# Substitutions in a nanobody against a TrmH family RNA methyltransferase

The target was a TrmH family RNA methyltransferase from Chlamydiia, possibly a single domain of it: MFSERKFASLPYRKKHQLAGRHLQNLHEKGLQIDDDYRKMETHLTLAPLSSDFESLSDRFHLHMKEGAVSLMEHYYLVKQCDRLSTTPYLPITLYLEDLRSSFNVGSILRTVEAFRLGSVVFSEETPASDHPKVIKTSMGTAKSVPSRVGELSSLPRPWIALETAPTAPSLFTFSFPPTFSLLLGNEARGLKRSTIQQADCLLQIPLCGSKNSLNVASALAIAGAFIKNQLRSD

The starting nanobody, numbered sequentially rather than by an antibody scheme: QLQLVESGGGLVQAGGSMRLSCAASRNADFQSIGWHRQAPGKQRELVAKILLGEPNYADSVKGRFTISRDNTKNTVYLQMNSLKVEDTAVYYCAAWERSGSGPYWGQGTQVTVSS

This is the structural model for those sequences.
């Protein structure tokens, strides 16, 4: 419940934080600019906001900037509504071994949903799709991507380990079978040595810069796009 | 196309030994080559493989089975010792080339261990 008296008493930065979040909530619910926001506008000495999306987006970013809020992808306003998809997921299993970052897990789930790439199996140590931060960072796709917590031994073969091994075949020349499990490792250490030793095949994304590895979510995005394109059905 | 041909299967008494061979149709640079097996009513499981030159074994066969490679003959061997009835299965050779081509599978060879 909005209180104009409480709003007026807030520090400048907090006024902007509250106003920006209020706009975001209205937009996400498909609501028009309300009287509560107009009061916030007046207290902040801002011109009346127009109803067009460009103006709303610019005003939202102004509030976040003046409120000193770090922008994460899930704080951006989205112009277009999500669509309903009926495309079946590919018969591919992605194994997330001991990932630590809920942001990486959320990003991976979002990529898996976007390409309908397959199902996800979380190791016991990995934050799973019921984790609040994973739900948030996946932009809701954690609820729709088929997933479970499971052990490495439960994965369908062949197992293809995505690693930074220079002797492994390049993603860009690799022939994927129609069904497989793709193994993705910890952000710091990669896959366990025992996991690598049990894999049927290794796979790398060749790098030519000074860094010797990619972030695991970025690596999956590149591999997932390539897999979807190679196994695409019209 | 690369072809893999298994040989050496058959009937053996429990406690006995057998050697399987997998011949490749051409000289290929394998990232991974090895053996899987499928018992009646069960899923196909890894037995042994050579991955980047390193042999790896399923726990159920460690100490009893040995995988080896003869590059001059383009052949991979599975030496199976102290065979048990539980080792009865169709044994398949499988490989991936270092180029990324694969998987290649053989047609399988039957191994039957009688008590």
């Amino acid at each position: 419940m909005f209180s104009e008296r409480k709003f007026a008493s807030l520090p400048y930065r907090k006024k902007h934080q509250l106003a920006g979040r209020h706009l975001q909530n209205l937009h996400e619910k498909g609501l028009q600019i309300d009287d509560d926001y107009r009061k916030m506008e007046t207290h902040l000495t801002l011109a009346p906001l127009s109803s067009d999306f460009e103006s709303l987006s610019d005003r939202f970013h102004l509030h976040m900037k003046e409120g000193a809020v770090s922008l994460m992808e899930h704080y951006y306003l989205v112009k277009q509504c999500d669509r309903l998809s009926t495309t079946p997921y590919l018969p591919i299993t992605l194994y997330l071994e001991d990932l630590r970052s809920s942001f990486n897990v959320g990003s991976i789930l979002r990529t898996v949903e976007a390409f309908r790439l397959g199902s996800v199996v979380f190791s016991e140590e990995t934050p799973a799709s019921d984790h609040p931060k994973v739900i948030k960072t996946s932009m809701g796709t954690a609820k729709s991507v088929p997933s479970r917590v499971g052990e490495l031994s439960s994965l369908p073969r062949p197992w293809i380990a995505l690693e930074t091994a220079p002797t492994a075949p390049s993603l860009f020349t690799f022939s994927f079978p129609p069904t497989f499990s793709l193994l993705l490792g910890n952000e710091a250490r990669g896959l366990k040595r025992s996991t690598i030793q049990q894999a049927d095949c290794l796979l790398q994304i060749p790098l030519c810069g000074s860094k010797n590895s990619l972030n695991v979510a970025s690596a999956l995005a590149i591999a997932g796009a390539f897999i979807k394109n190679q196994l695409r059905s019209d | 196309q690369l072809q893999l041909v298994e040989s050496g299967g058959g009937l053996v008494q429990a406690g006995g030994s057998m050697r399987l061979s997998c011949a490749a149709s051409r000289n290929a640079d394998f990232q991974s080559i090895g053996w899987h097996r499928q018992a009646p009513g069960k899923q196909r499981e890894l037995v042994a493989k050579i991955l980047l030159g390193e042999p790896n074994y399923a726990d159920s066969v460690k100490g009893r089975f040995t995988i080896s490679r003869d590059n001059t003959k383009n052949t991979v061997y599975l030496q199976m010792n102290s065979l048990k009835v539980e080792d009865t299965a169709v044994y398949y050779c499988a490989a991936w080339e270092r180029s990324g081509s694969g998987p290649y599978w053989g047609q399988g060879t039957q191994v039957t261990v009688s008590s």

Every structure and binding effect described here was predicted by computation, and none was measured.

1. The first mutant combined Q31N and S32R in the nanobody's CDR1. Gln31 had rested against the target's Pro169, Cys201 and Leu202 and hydrogen-bonded to the Leu202 backbone, while Ser32 had bonded to the backbone of target Asp200. Predicted affinity fell sharply, leaving the starting design as the incumbent. The mutant could not be placed reliably on the target. Arginine may have been too large for the serine's place, although this pair could not separate the two effects.

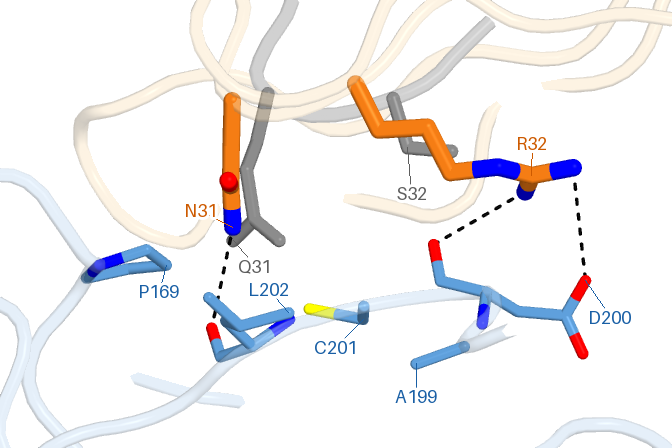
Q31N and S32R, with old side chains in gray, new ones in orange, and target residues including Pro169, Asp200 and Leu202 in blue. Each close-up shows one of several predicted models, with close polar atoms joined by dashes; only those that persist from model to model count as bonds in the text.

2. W96Y and G100Q changed CDR3, where Trp96 had packed against the target's Pro158, Phe174, Asp200 and Cys201, and Gly100 had shared a backbone hydrogen bond with target Ser175. The mutant ranked worse. Tyr96 missed Phe174, and Gln100 only grazed the target. Nanobody Arg98 gained contact with Pro169, but Ser99 and Pro103 lost their holds on target Thr173 and Pro177, suggesting that the loop sat less snugly.

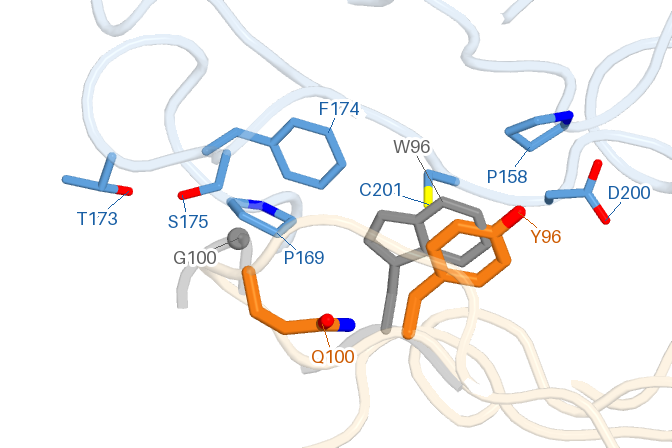
W96Y and G100Q beside target residues including Pro158, Phe174, Ser175 and Asp200.

3. R98Y replaced a CDR3 arginine that had hydrogen-bonded to the backbone of target Thr167. Predicted binding was about the same, and the incumbent stayed. Tyr98 lay against target Pro169, while the backbone bonds from nanobody Ser99 and Gly100 disappeared. Aromatic rings pack well on proline, which may have offset the lost bonds.

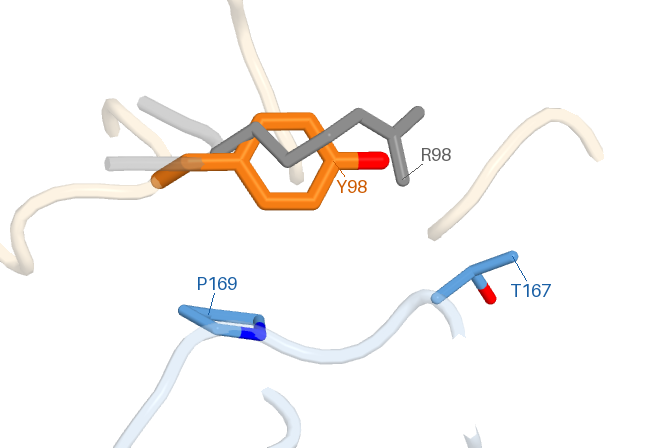
R98Y with the target's Thr167 and Pro169.

4. W96F and R98G shrank both the tryptophan beside target Pro158 and Phe174 and the arginine that reached Thr167. This mutant ranked roughly level with the incumbent and was not kept. Phe96 preserved the tryptophan's contacts, and Gly98 merely brushed target Pro169. Nanobody Ser99 gave up Thr173 and took over the Ser175 bond from Gly100, while Pro103 gained target Pro158. The loop seemed able to rearrange at little cost.

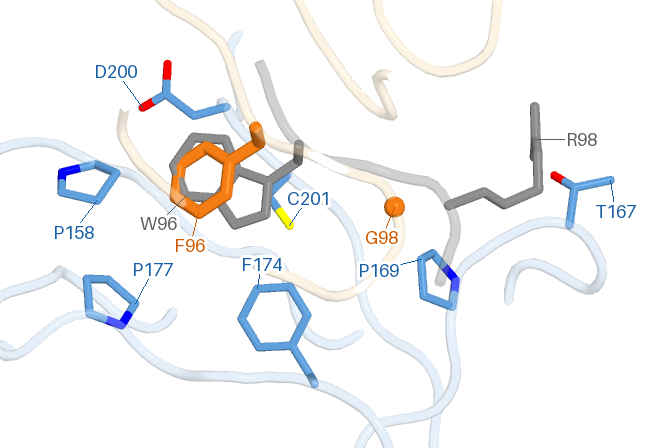
W96F and R98G among target residues including Pro158, Thr167, Pro169 and Phe174.

5. In CDR2, L52V came with N56Y. Leu52 had touched target Leu202, and Asn56 had leaned on target Gln197 and bonded to its backbone. The mutant was predicted to bind more tightly and became the incumbent, carrying both substitutions forward. Val52 made only glancing contact with the target's Thr167 and Leu202. Tyr56 lost the hydrogen bond but spread across Gln197 and Gln198, so broader packing was a plausible source of the gain.

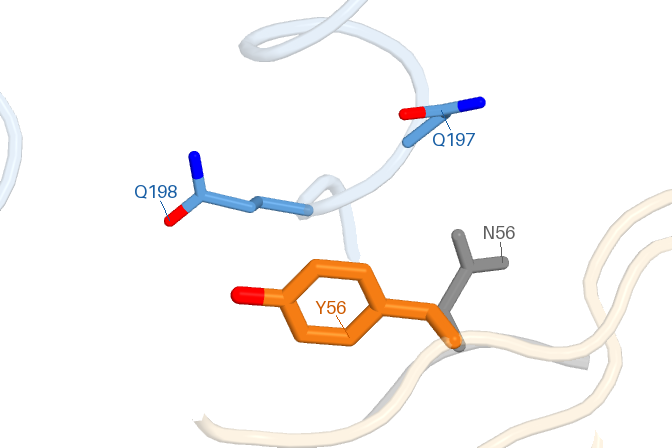
N56Y with the target's Gln197 and Gln198.

6. Q31I and L51T altered two residues that met at target Leu202: Gln31 had bonded to its backbone, and Leu51 in CDR2 had packed against it. Predicted binding was far weaker, and no dependable bound structure emerged. Isoleucine has no side-chain hydrogen bond to offer, and threonine has less nonpolar reach than leucine, so either substitution could have been responsible.

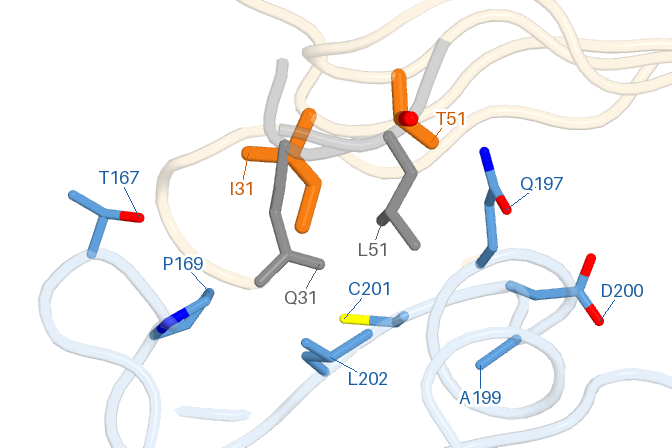
Q31I and L51T near target residues including Pro169, Cys201 and Leu202.

7. L51Y alone put an aromatic ring in place of the leucine that lay against target Leu202. Predicted affinity fell. Tyr51 kept that contact and added a hydrogen bond to the backbone of target Ile196, but nanobody Lys49 stopped packing against Gln198. Fitting the larger ring may have cost more than the new bond returned.

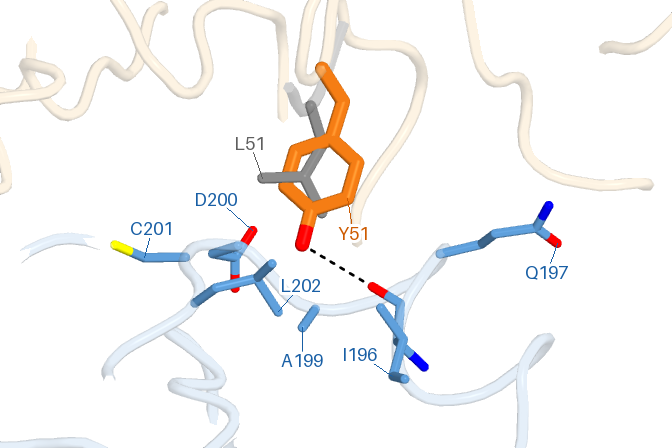
L51Y beside target residues including Ile196, Gln197 and Leu202.

8. S32H exchanged the small CDR1 serine that had bonded to the backbone of target Asp200. The mutant ranked far worse, and its position on the target was uncertain. As a lone substitution, it showed how sensitive this site was. A short hydroxyl side chain probably fitted against the target's backbone where a histidine ring, or the earlier arginine, could not.

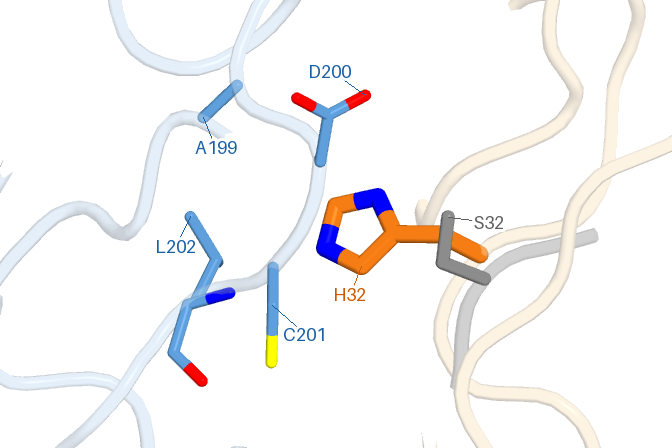
S32H with the target's Ala199, Asp200, Cys201 and Leu202.

9. K49Y and V52T both lay in CDR2. Lys49 had hydrogen-bonded to the backbone of the target's Gln197, Gln198 and Ala199, whereas Val52 had only skimmed Thr167 and Leu202. The pair was predicted to bind much more weakly, with no trustworthy complex. Losing lysine was the likelier cause, because its positive amine suits the exposed carbonyls at the end of a helix like this one, but V52T was not tested separately.

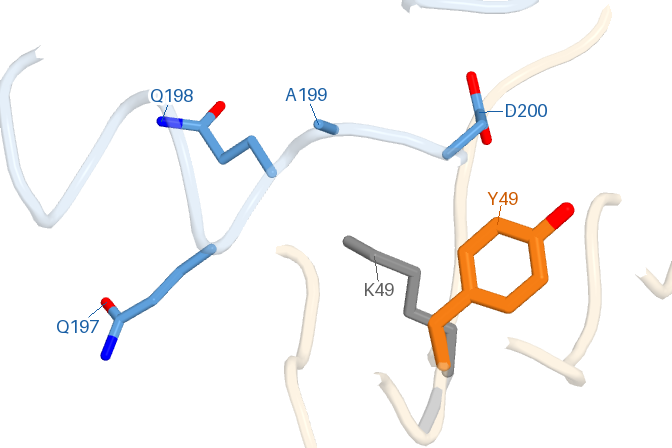
K49Y laid onto the incumbent's pose, with the target's Gln197, Gln198, Ala199 and Asp200.

10. Y56T removed the ring covering the target's Gln197 and Gln198, and G100Y added one where CDR3 had bonded to the backbone of target Ser175. Predicted affinity dropped steeply. The modelled complex was too uncertain for its contacts to explain why. Lost packing in CDR2 and crowding at the former glycine were both plausible.

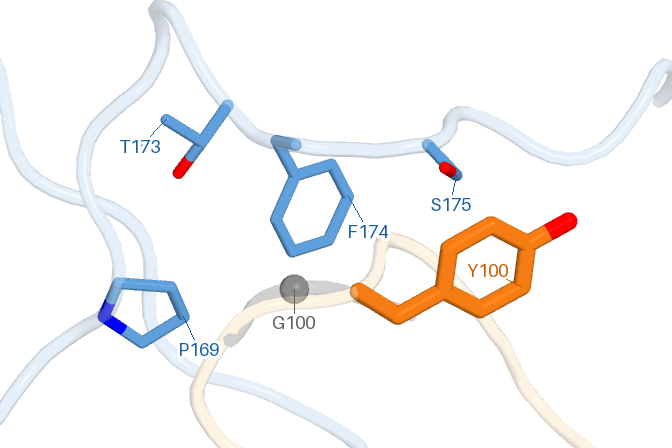
G100Y laid onto the incumbent's pose, with the target's Pro169, Thr173, Phe174 and Ser175.

11. S99W and S101D replaced two CDR3 serines. Ser99 had bonded through its backbone to target Thr173, and Ser101 had made no lasting contact. The result ranked worse than the incumbent. Trp99 hardly reached the target's Pro169 and Thr173, Asp101 only brushed Ser175, and nanobody Gly100 lost its bond to Ser175. The loop apparently surrendered backbone hydrogen bonds without gaining useful packing.

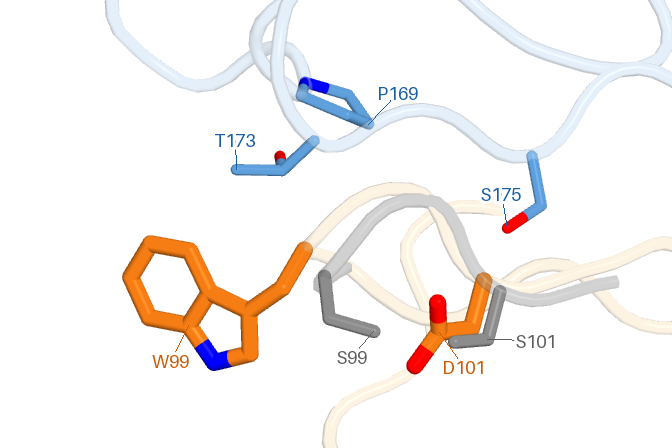
S99W and S101D with the target's Pro169, Thr173 and Ser175.

12. Q31R was paired with S101G. Gln31 had touched the target's Pro169 and Leu202 and bonded to the latter's backbone, while Ser101 had no steady partner. Predicted binding was much weaker, and the nanobody found no convincing placement. Arginine may have been too long for this site, though added flexibility from glycine in CDR3 could also have contributed.

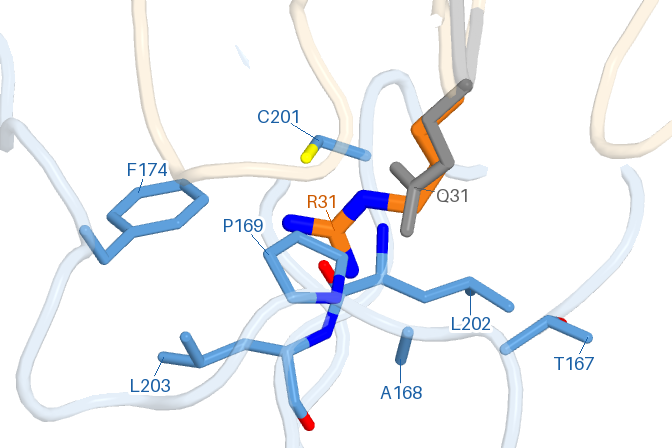
Q31R laid onto the incumbent's pose, near target residues including Pro169, Cys201 and Leu202.

13. Q31Y and R98I changed the glutamine bonded to the backbone of target Leu202 and the arginine bonded to that of Thr167. This mutant ranked far worse and gave no reliable interface to inspect. Since position 98 had already tolerated tyrosine and glycine, suspicion fell mainly on the bulky ring at position 31.

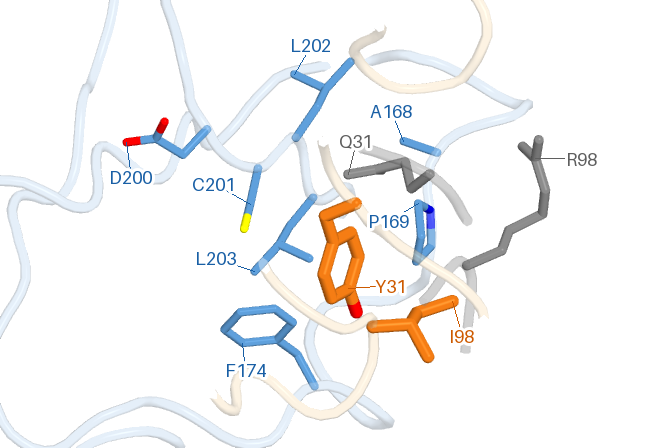
Q31Y and R98I among target residues including Pro169, Phe174 and Leu202.

14. Y56N restored the original asparagine in place of the tyrosine lying across the target's Gln197 and Gln198, leaving Val52 as it was. The mutant was predicted to bind more weakly, so Tyr56 stayed. Asn56 touched only Gln197 and did not recover its former hydrogen bond, and nanobody Lys49 lost its packing against Gln198. This reversal supported the idea that the ring had contributed to the gain in mutant 5.

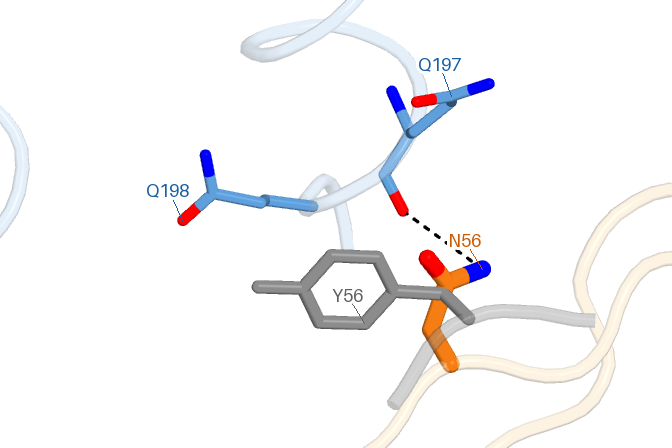
Y56N with the target's Gln197 and Gln198.

15. L51R put a charged side chain where leucine had rested on target Leu202. Predicted affinity fell a long way. Yet Arg51 bonded to the backbone of the target's Ile196 and Ala199 and packed against Gln197 and Leu202, so the contacts alone did not explain the result. One possibility was the cost of partly burying a positive charge near nanobody Lys49. As with tyrosine here, extra hydrogen bonds did not make up for replacing leucine.

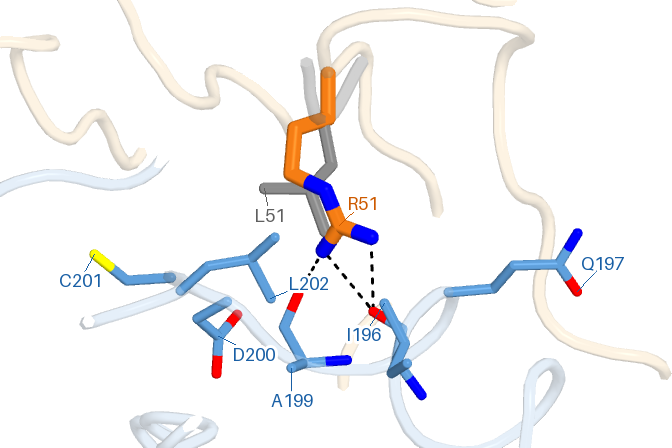
L51R beside target residues including Ile196, Gln197, Ala199 and Leu202.

16. Q31N, now alone, shortened the glutamine that had touched the target's Pro169 and Leu202 and bonded to the Leu202 backbone. Predicted binding was stronger, making this the new incumbent. Asn31 kept the bond and packed against Pro169 and Cys201 as the nanobody shifted. Leu51 gained the target's Ile196 and Cys201, and Val52 gained Thr167, while nanobody Leu46, Tyr56 and Trp96 lost Arg157, Gln198 and Phe174, respectively. The shorter amide may have drawn part of CDR2 closer. The result also pointed to S32R as the likely problem in mutant 1.

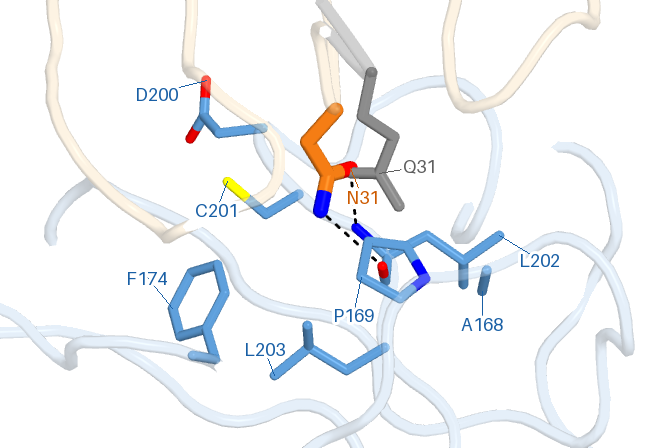
Q31N near target residues including Pro169, Cys201 and Leu202.

17. Y56F removed the hydroxyl from the tyrosine resting on target Gln197. R98D reversed the charge of the arginine that had bonded to the backbone of target Thr167 and touched Pro169. Predicted affinity rose, and both substitutions were kept. Phe56 still lay against Gln197, and Asp98 retained Pro169 without the Thr167 bond. These contacts offered no clear explanation. Easier burial of the ring or a better charge balance could have helped, but neither substitution was tested alone.

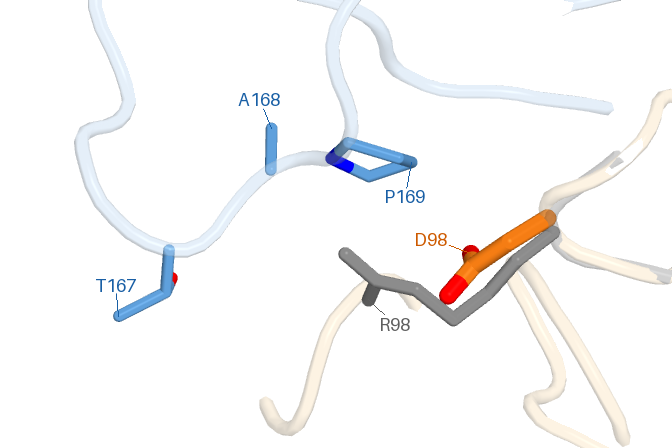
R98D with the target's Thr167, Ala168 and Pro169.

The best design overall was mutant 17, which carried Q31N, L52V, N56F and R98D and ranked far better than the starting nanobody, with a confidently predicted interface: QLQLVESGGGLVQAGGSMRLSCAASRNADFNSIGWHRQAPGKQRELVAKILVGEPFYADSVKGRFTISRDNTKNTVYLQMNSLKVEDTAVYYCAAWEDSGSGPYWGQGTQVTVSS

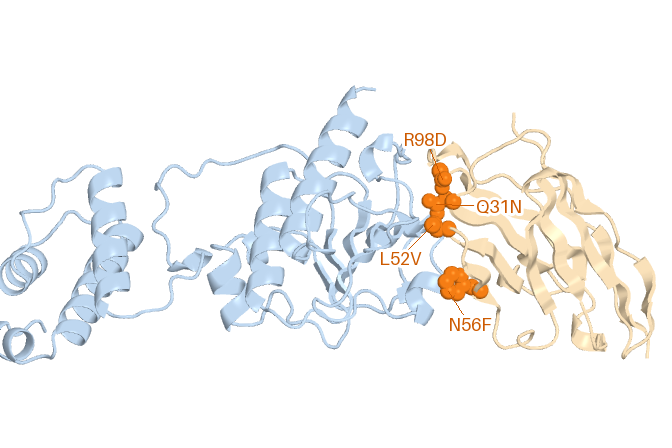
The final complex, with the target in pale blue, the nanobody in pale orange, and side chains that differ from the start as orange spheres.

The predictions favored a binder that hydrogen-bonded to the target's backbone between Gln197 and Leu202 using side chains of closely matched size. Nanobody position 31 did best with a short amide bonded to Leu202, and position 32 with a small serine bonded to Asp200. Lys49 reached Gln197 and Ala199 at the helix end and appeared worth keeping, though it was only replaced as part of a pair.

Around those bonds, the predictions favored nonpolar packing: leucine at 51 against the target's Ile196, Cys201 and Leu202, and an aromatic ring at 56 against Gln197. Val52 ended up touching Thr167 through Pro169 as well as Leu202, although its own contribution was never isolated. Trp96 covered Pro158, Asp200 and Cys201, and phenylalanine also seemed acceptable there. Position 98 tolerated varied chemistry, while the neighboring CDR3 backbone bonded to target Ser175.

The predictions argued against bulky residues at 31 and 32, arginine or tyrosine at 51, and losing the ring at 56. Mutants with larger side chains at 99 or 100 also ranked worse, though each carried a second substitution. Against this target, a close fit appeared to matter more to predicted binding than an extra hydrogen bond.